The starting design is a 64-residue helical minibinder that rests its first and third helices, and the loop after the first, against a DUF5071 domain-containing protein from Neisseria.

Target sequence: MFKDELNEFIRLISDPESELDEWYLSDFKDEHIWKMQSYEAFSCLREAVPYLFAYPRYGYELLEIISALKETSDTTELFYEPGIVPLLIDLYKEDSYLINMVKRIFNCRYGKLSLSG

Starting binder: MTVEEIEARFARVRERHPDRYPAGVTALELIAAAYDRGDVDIFRILSRAHGVSLDDVRAYRESQ

A model of the two together, with the target as the first chain:
Amino acid sequence: MFKDELNEFIRLISDPESELDEWYLSDFKDEHIWKMQSYEAFSCLREAVPYLFAYPRYGYELLEIISALKETSDTTELFYEPGIVPLLIDLYKEDSYLINMVKRIFNCRYGKLSLSG
Amino acid sequence: MTVEEIEARFARVRERHPDRYPAGVTALELIAAAYDRGDVDIFRILSRAHGVSLDDVRAYRESQ
Repeated sequence: MFKDELNEFIRLISDPESELDEWYLSDFKDEHIWKMQSYEAFSCLREAVPYLFAYPRYGYELLEIISALKETSDTTELFYEPGIVPLLIDLYKEDSYLINMVKRIFNCRYGKLSLSG
Repeated sequence: MTVEEIEARFARVRERHPDRYPAGVTALELIAAAYDRGDVDIFRILSRAHGVSLDDVRAYRESQ
């Protein structure tokens, strides 16, 4: 199950004794994400979003994983509750690079336009 | 971990990938180079993989 692989990934990168190489993240994407069917990637995408709040220390890796899942899902569907975007921006407020990733992945303008009424 | 411990662990990783690294290159050299060229993605990846902080990079630069 993808959730088990994601939990193990977090364990691995959080262990100071791990001898990671510089492909730890791309290997995870290759092994567990790029091979997914679109419907599977969408399901996993929704499951991964809460991890951003659970593991803010690993925001870079998790946003990269979420981006890969979004790309593989090839979706225009909303995979998150719109109210979480301000919370993510606050979560990463000290890190402009992560804020820019959030803005790209969680297309705030598109969601706003899509909810016109 | 100390810088010596970080570099010893990196040396083992380097030995597993001899085609990918200049001989004798250090973790600090690689990470500082990524920082200097503004490659934030590579910087974050290398920093996580090898346990080198931005403060470690700054200290390294001051010693040059």

The binder's first helix and loop follow an acidic stretch of the target, from Ser18 to Trp23. Its third helix reaches from that stretch across the target's Tyr24, Tyr58, Tyr60 and Tyr97. All structures and binding changes here are computed predictions, with nothing measured at the bench. Each candidate is built from and compared with the working design, meaning the best one so far.

Problem: The binder's Arg20, in the loop, lies against the target's Trp23. What does R20H do?

Solution: It is expected to reduce affinity sharply, and no reliable bound arrangement emerges. Histidine may be too short to cover the tryptophan ring as arginine does.

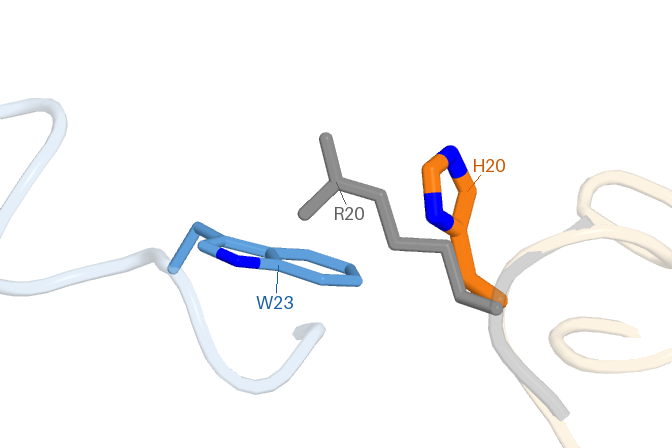
R20H overlaid on the earlier pose near the target's Trp23, with the old side chain gray, the new one orange and target residues blue. Only one of the repeated predictions is pictured each time, with dashes for its possible hydrogen bonds; only those that persist from model to model count as bonds in the text.

Problem: On the binder's third helix, Arg48 touches the target's Tyr24 and Tyr58, forms a salt bridge with Glu61, and hydrogen-bonds to the backbone of Arg57 despite their like charges. How does R48N fare?

Solution: A large reduction in affinity is expected, and the binder's placement becomes uncertain. Short, neutral asparagine probably cannot span these partners or replace the charge pairing.

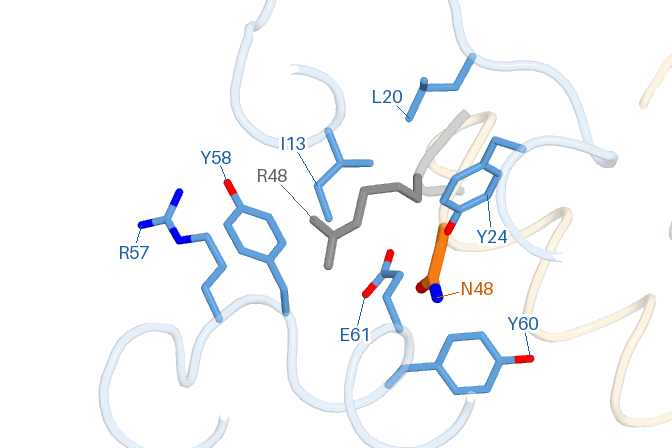
R48N among the target's Tyr24, Arg57, Tyr58 and Glu61.

Problem: Asp41, on the same binder helix, hydrogen-bonds to and lies against the target's Tyr60 and Tyr97, close to Glu64. What follows from D41E?

Solution: This candidate is expected to reduce affinity. Glutamate keeps the Tyr97 hydrogen bond and stays near the negative Glu64, but loses Tyr60. One extra carbon seems to spoil the fit to both tyrosines.

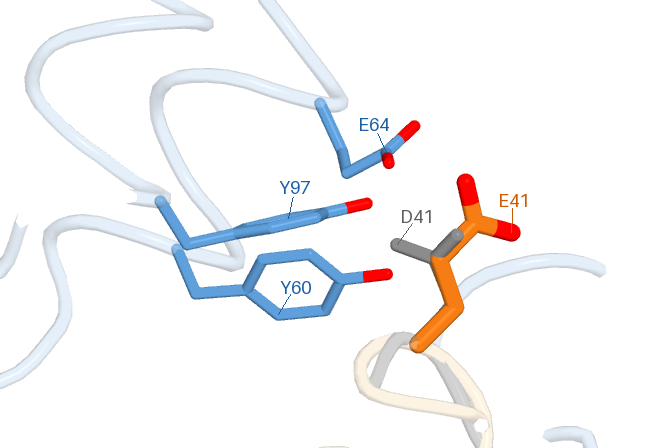
D41E with the target's Tyr60, Glu64 and Tyr97.

Problem: His17, in the binder's loop, also leans on the target's Trp23. What happens with H17F?

Solution: Expected affinity falls steeply, leaving no trustworthy picture of the complex. Phenylalanine is still aromatic, so histidine's smaller size or polar nitrogens may be what matters.

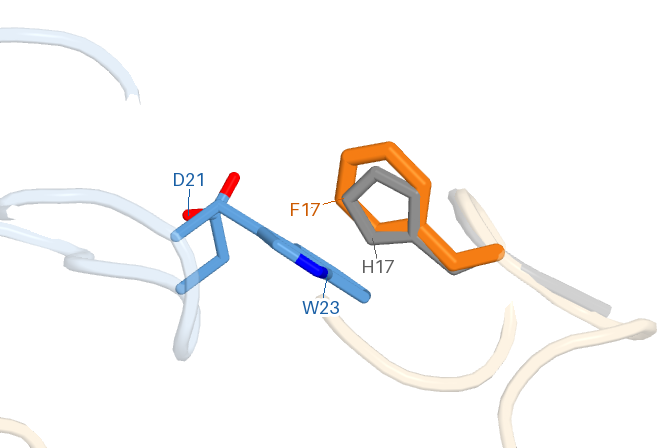
H17F overlaid on the earlier pose, beside the target's Asp21 and Trp23.

Problem: Ala49, on the binder's third helix, nestles against the target's Leu20 and Tyr24. What does A49L bring?

Solution: The change is expected to reduce affinity greatly. The binder no longer docks convincingly, perhaps because leucine crowds a space suited to a methyl group.

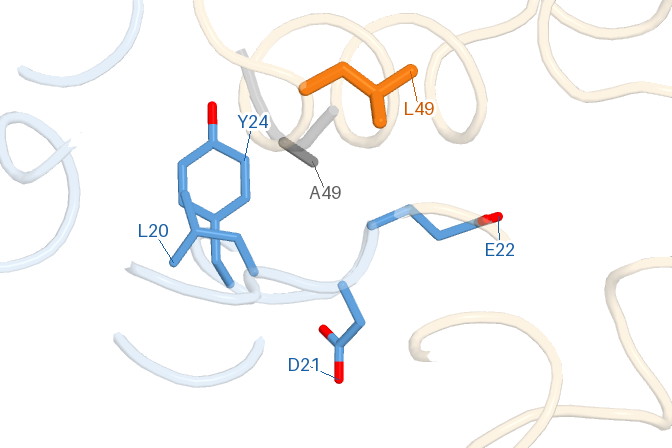
A49L overlaid on the earlier pose, with the target's Leu20, Asp21, Glu22 and Tyr24.

Problem: The binder's His17 meets the target's Trp23, and Ile45 meets Glu22. Binder Arg44 and Arg48 lie along target tyrosines and pair with Asp95 and Glu61, respectively. How does H17F/R44L/I45L/R48L compare?

Solution: Much lower affinity is expected, with no dependable bound structure. Two salt-bridging side chains are gone and H17F is already costly alone, but the blame cannot be divided among the four changes.

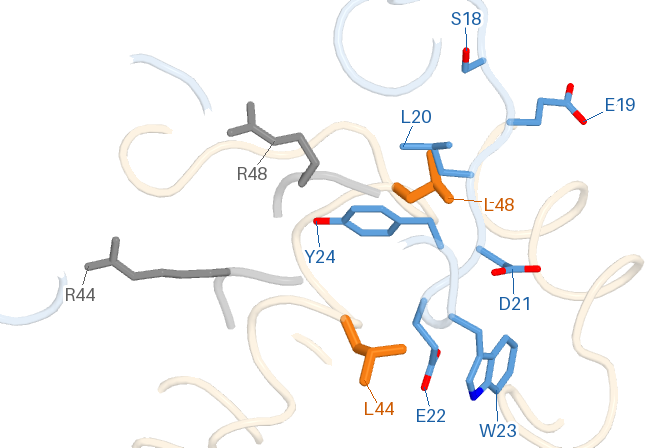
R48L and R44L overlaid on the earlier pose, with target residues Ser18 through Tyr24.

Problem: The binder's Ala49 presents its methyl group to the target's Leu20 and Tyr24. What if A49S adds a hydroxyl?

Solution: Affinity is expected to drop sharply, and the binding geometry is unresolved. Serine is only a little larger, so the cost may come from burying a polar group.

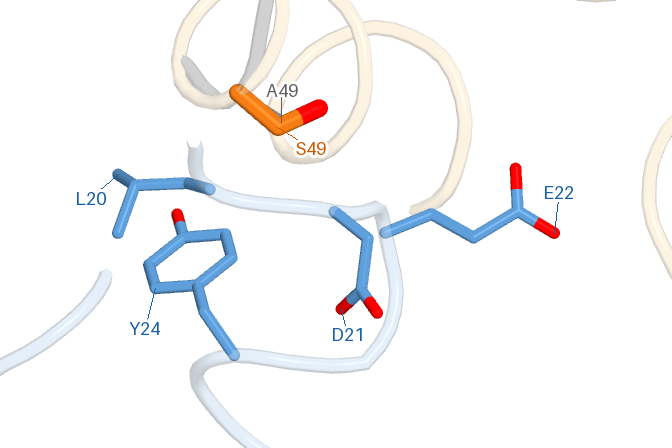
A49S beside the target's Leu20, Asp21, Glu22 and Tyr24.

Problem: Leu46, on the binder's third helix, rests on the target's Glu22. What is the effect of L46F?

Solution: The swap is expected to reduce affinity. Phenylalanine still touches Glu22, and the binder's Ala49 gains contact with the target's Asp21, so the contacts do not explain the loss.

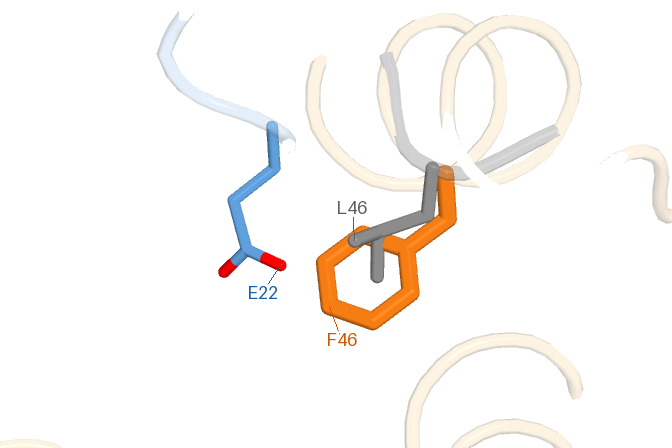
L46F next to the target's Glu22.

Problem: Early in the third helix, the binder's Val40 touches the target's Tyr97. How does V40F turn out?

Solution: Reduced affinity is expected. Phenylalanine makes no lasting contact with the target, suggesting that its ring cannot settle where the compact valine sits.

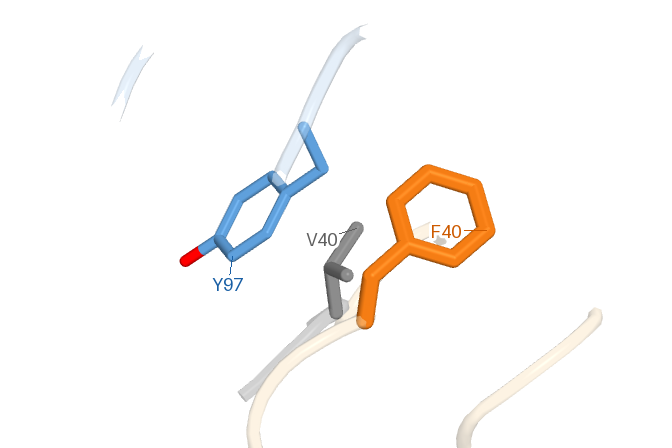
V40F and the target's Tyr97.

Problem: Ile45, midway along the binder's third helix, contacts the target's Glu22. What comes of I45L alone?

Solution: It is expected to enhance affinity, and it joins the working design. Leucine lies against the target's Tyr24, Leu25 and Tyr60, plausibly better company for a hydrophobic side chain than glutamate. The binder's Ala49 also gains the target's Asp21 and Glu22, while its Arg48 loses packing against Glu61.

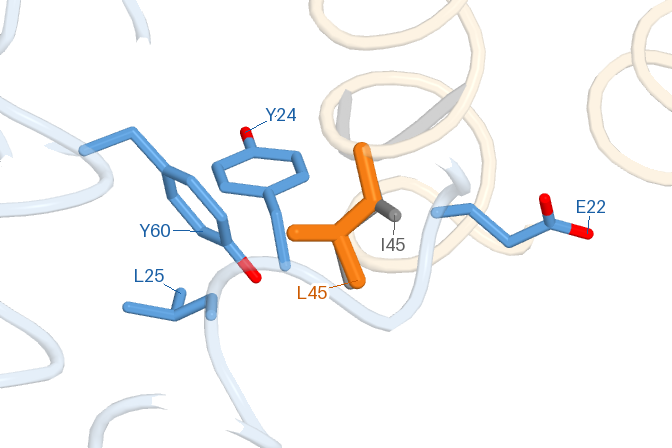
I45L among the target's Glu22, Tyr24, Leu25 and Tyr60.

Problem: The binder's Ile42, also on the third helix, has no consistent partner on the target. What does I42R do?

Solution: Enhanced affinity is expected, so the working design now carries I42R/I45L. Arginine reaches the target's Glu22, lying against it and forming a salt bridge. The likely benefit is a complementary charge at a previously idle position.

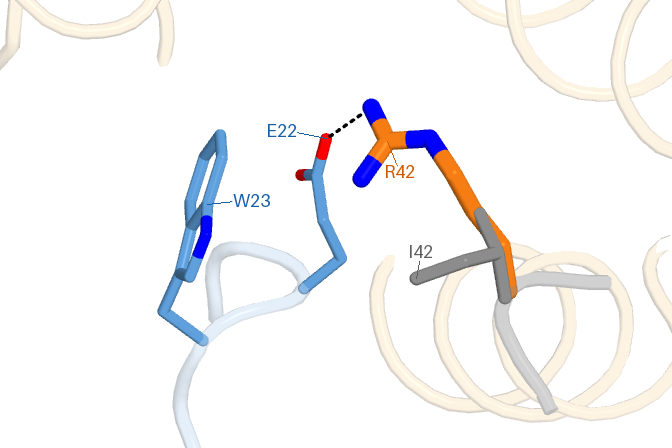
I42R with the target's Glu22 and Trp23.

Problem: The binder's Ala49 now touches the target's Leu20, Asp21, Glu22 and Tyr24. How does A49L behave in this setting?

Solution: Once again it is expected to reduce affinity greatly. Leucine keeps all four neighbors and some contacts appear elsewhere, but the binder's Asp41 loses its hold on the target's Tyr60. Extra bulk may shift the helix enough to disturb a contact two turns away.

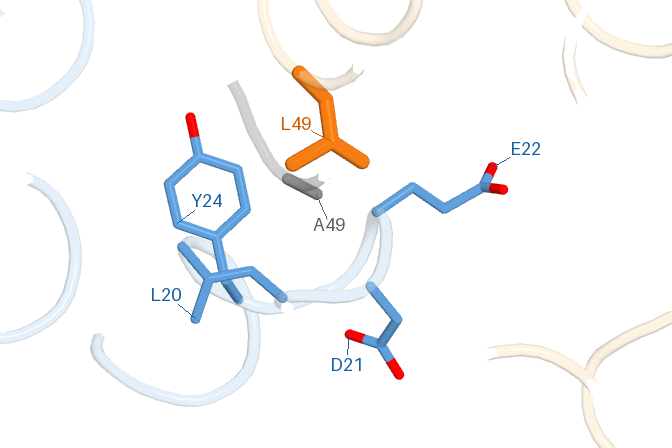
A49L amid the target's Leu20, Asp21, Glu22 and Tyr24.

Problem: On the binder, first-helix Arg16 pairs with the target's Glu19, Asp41 bonds to Tyr60 and Tyr97, and Arg42 and Leu46 both meet Glu22. What results from R16H/D41I/R42H/L46R?

Solution: Together they are expected to reduce affinity severely. Arg46 forms a salt bridge with Glu22, but His42 only grazes it, and the binder's Tyr21 loses it altogether. His16 offers Glu19 just a hydrogen bond, and Ile41 hardly reaches the tyrosines. The new charge pair apparently cannot offset these losses.

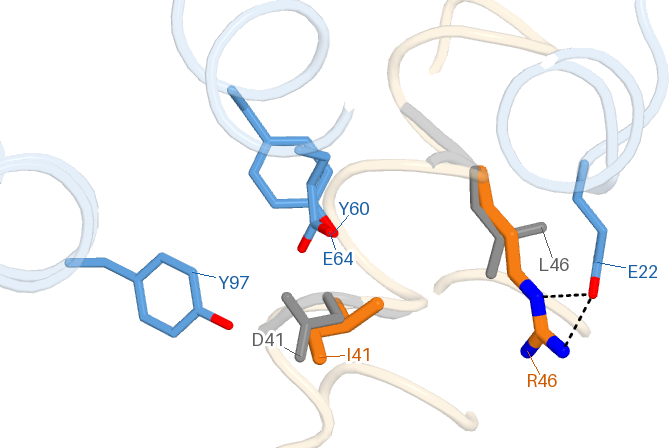
D41I and L46R with the target's Glu22, Tyr60, Glu64 and Tyr97.

Problem: In the working design, loop residue Arg20 covers the target's Trp23 and forms salt bridges with Asp21 and Asp27. What about R20P?

Solution: A steep fall in affinity is expected, and the binder has no clear placement. Proline lacks arginine's charge and reach, and its rigid backbone may also reshape the loop.

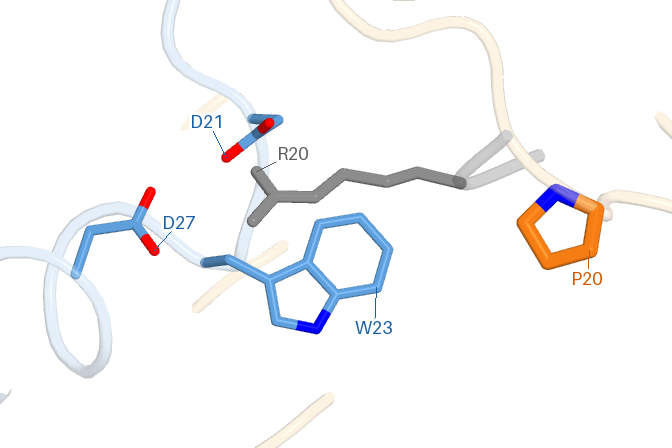
R20P overlaid on the earlier pose, near the target's Asp21, Trp23 and Asp27.

Problem: The binder's Leu45 sits on the target's Tyr24, Leu25 and Tyr60, while His50, on the same helix, touches Asp21 and hydrogen-bonds to Glu22. Ala34 and Asp56, on the binder's second and fourth helices, make no regular target contact. How does A34V/L45I/H50F/D56Q fare?

Solution: This candidate is expected to enhance affinity and becomes the working design. The restored Ile45 keeps leucine's partners and adds Glu22, Phe50 merely brushes the target's Leu20, and Val34 and Gln56 stay off the interface. The binder's His17 gains contact with the target's Trp23, while its Arg16 loses its bonds to Glu19. No single change can take the credit.

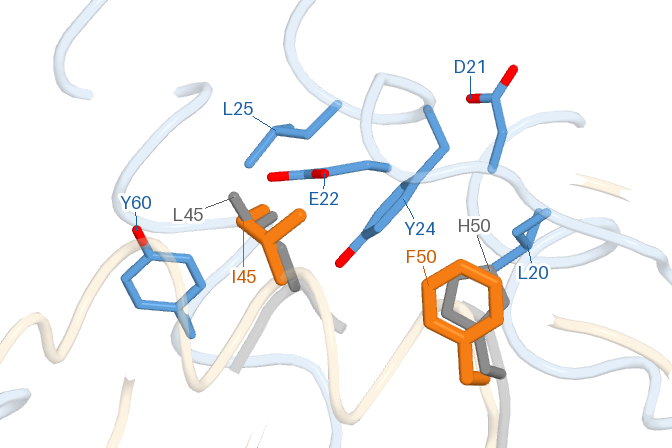
L45I and H50F with the target's Leu20, Asp21, Glu22, Tyr24, Leu25 and Tyr60.

Problem: The binder's Arg42, Arg44 and Arg48 pair with the target's Glu22, Asp95 and Glu61, respectively, and its Ile45 touches Glu22, Tyr24, Leu25 and Tyr60. What happens with R42M/R44L/I45Y/R48K?

Solution: Expected affinity is far lower, and no credible complex emerges. Removing two positive charges, shortening a third charged side chain and enlarging position 45 could all contribute.

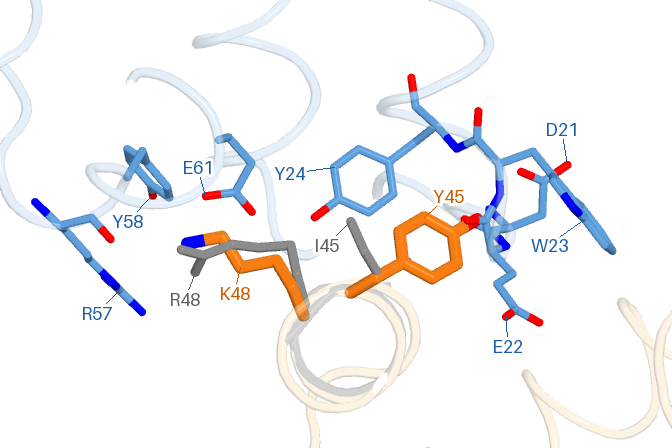
R48K and I45Y overlaid on the earlier pose, with the target's Glu22, Tyr24, Arg57, Tyr58 and Glu61.

Problem: The binder's Asp41 bonds to the target's Tyr60 and Tyr97, and Arg42 to Glu22. Its Ile45 and Ala49 both meet the target's Tyr24 and nearby residues. What is the effect of D41A/R42A/I45V/A49S?

Solution: The set is expected to reduce affinity strongly. Ala41 scarcely meets its tyrosines, Ala42 loses the salt bridge, and Val45 keeps only the target's Tyr24 and Leu25. Ser49 loses Tyr24 but hydrogen-bonds to the target's Asp21 backbone. That bond and renewed contacts with the target's Glu19 seem too little compensation.

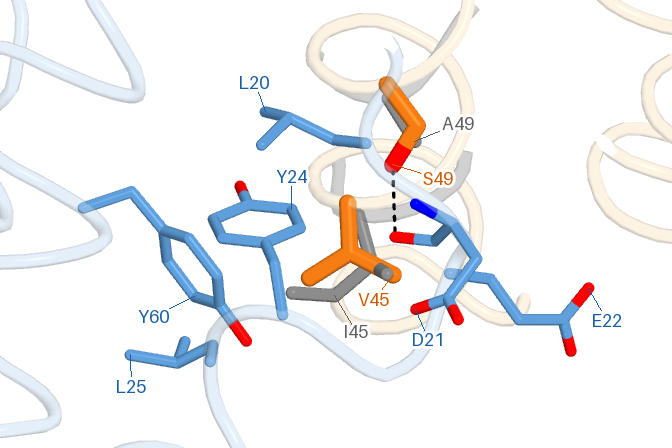
A49S and I45V among the target's Leu20, Asp21, Glu22, Tyr24, Leu25 and Tyr60.

Problem: The binder's Arg42 forms a salt bridge with the target's Glu22. How does R42K compare?

Solution: Lysine is expected to reduce affinity. It makes only glancing contact with Glu22, although the binder's Arg16 regains its salt bridge to the target's Glu19. Charge alone appears insufficient here, with arginine's longer reach and broad tip probably securing the pairing.

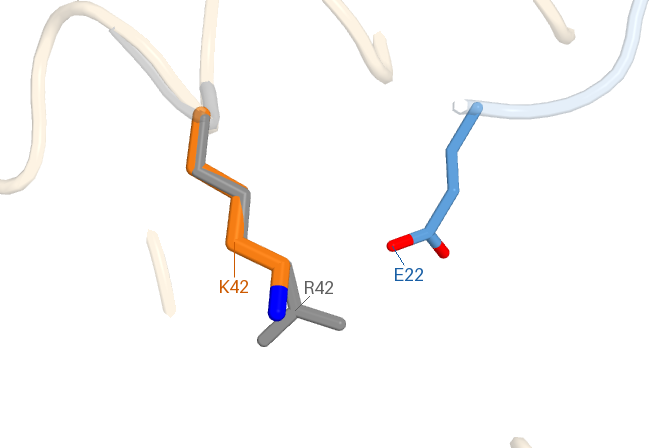
R42K beside the target's Glu22.

Problem: The binder's Val40 touches the target's Tyr97, and Arg42 pairs with Glu22. Its Ile45 covers the target's Glu22, Tyr24, Leu25 and Tyr60, and Ala49 meets Leu20, Asp21 and Tyr24. What does V40A/R42A/I45R/A49G bring?

Solution: A large reduction in affinity is expected. Ala40 retains Tyr97, but Ala42 loses Glu22 and Gly49 only skims its neighbors. Arg45 bonds to the target's Tyr60 and Glu64, yet gives up Tyr24 and Leu25 and approaches the positive Lys29. The lost packing and pairing plausibly outweigh the new polar contacts.

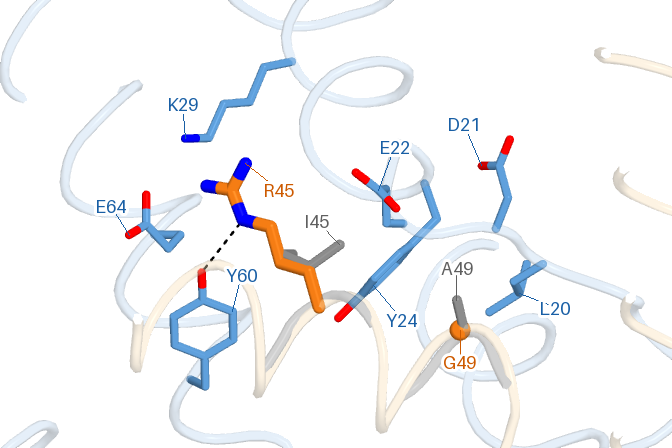
I45R and A49G with the target's Leu20, Asp21, Glu22, Tyr24, Lys29, Tyr60 and Glu64.

The best design overall carries A34V/I42R/H50F/D56Q, with position 45 back at its original isoleucine. It is expected to have much higher affinity than the starting design, and its interface is predicted with confidence.

Final binder: MTVEEIEARFARVRERHPDRYPAGVTALELIAAVYDRGDVDRFRILSRAFGVSLDQVRAYRESQ

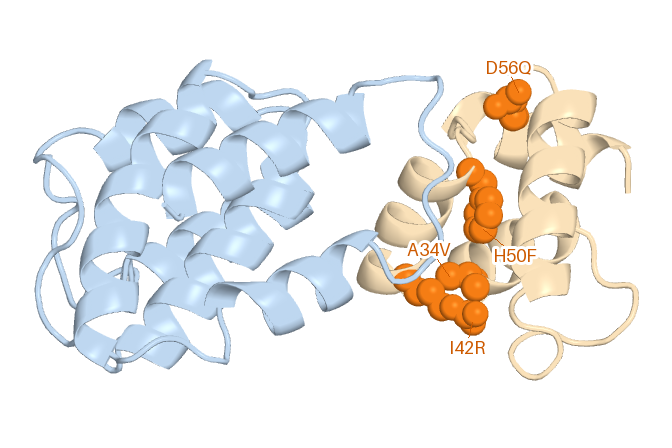
The whole final complex, with the target pale blue, the binder pale orange and side chains that differ from the start as orange spheres.

For this target, the predictions favor a third helix with a compact hydrophobic center surrounded by well-placed charges. At the center, isoleucine or leucine at binder position 45 covers the target's Tyr24, Leu25 and Tyr60, and alanine at 49 fits against Leu20 and Tyr24. Around them, binder arginines at 42, 44 and 48 pair with the target's Glu22, Asp95 and Glu61, though only 42 and 48 are tested individually. Aspartate at binder position 41 has the length to engage both Tyr60 and Tyr97. Beyond that helix, the predictions favor keeping the binder's His17 and Arg20 against the target's Trp23, while its unchanged Arg9, Arg12 and Tyr21 line the acidic loop.

They disfavor phenylalanine in place of the binder's His17, Val40 or Leu46, added bulk or polarity at 49, a longer acid at 41, and shorter substitutes for the interface arginines, including lysine at 42.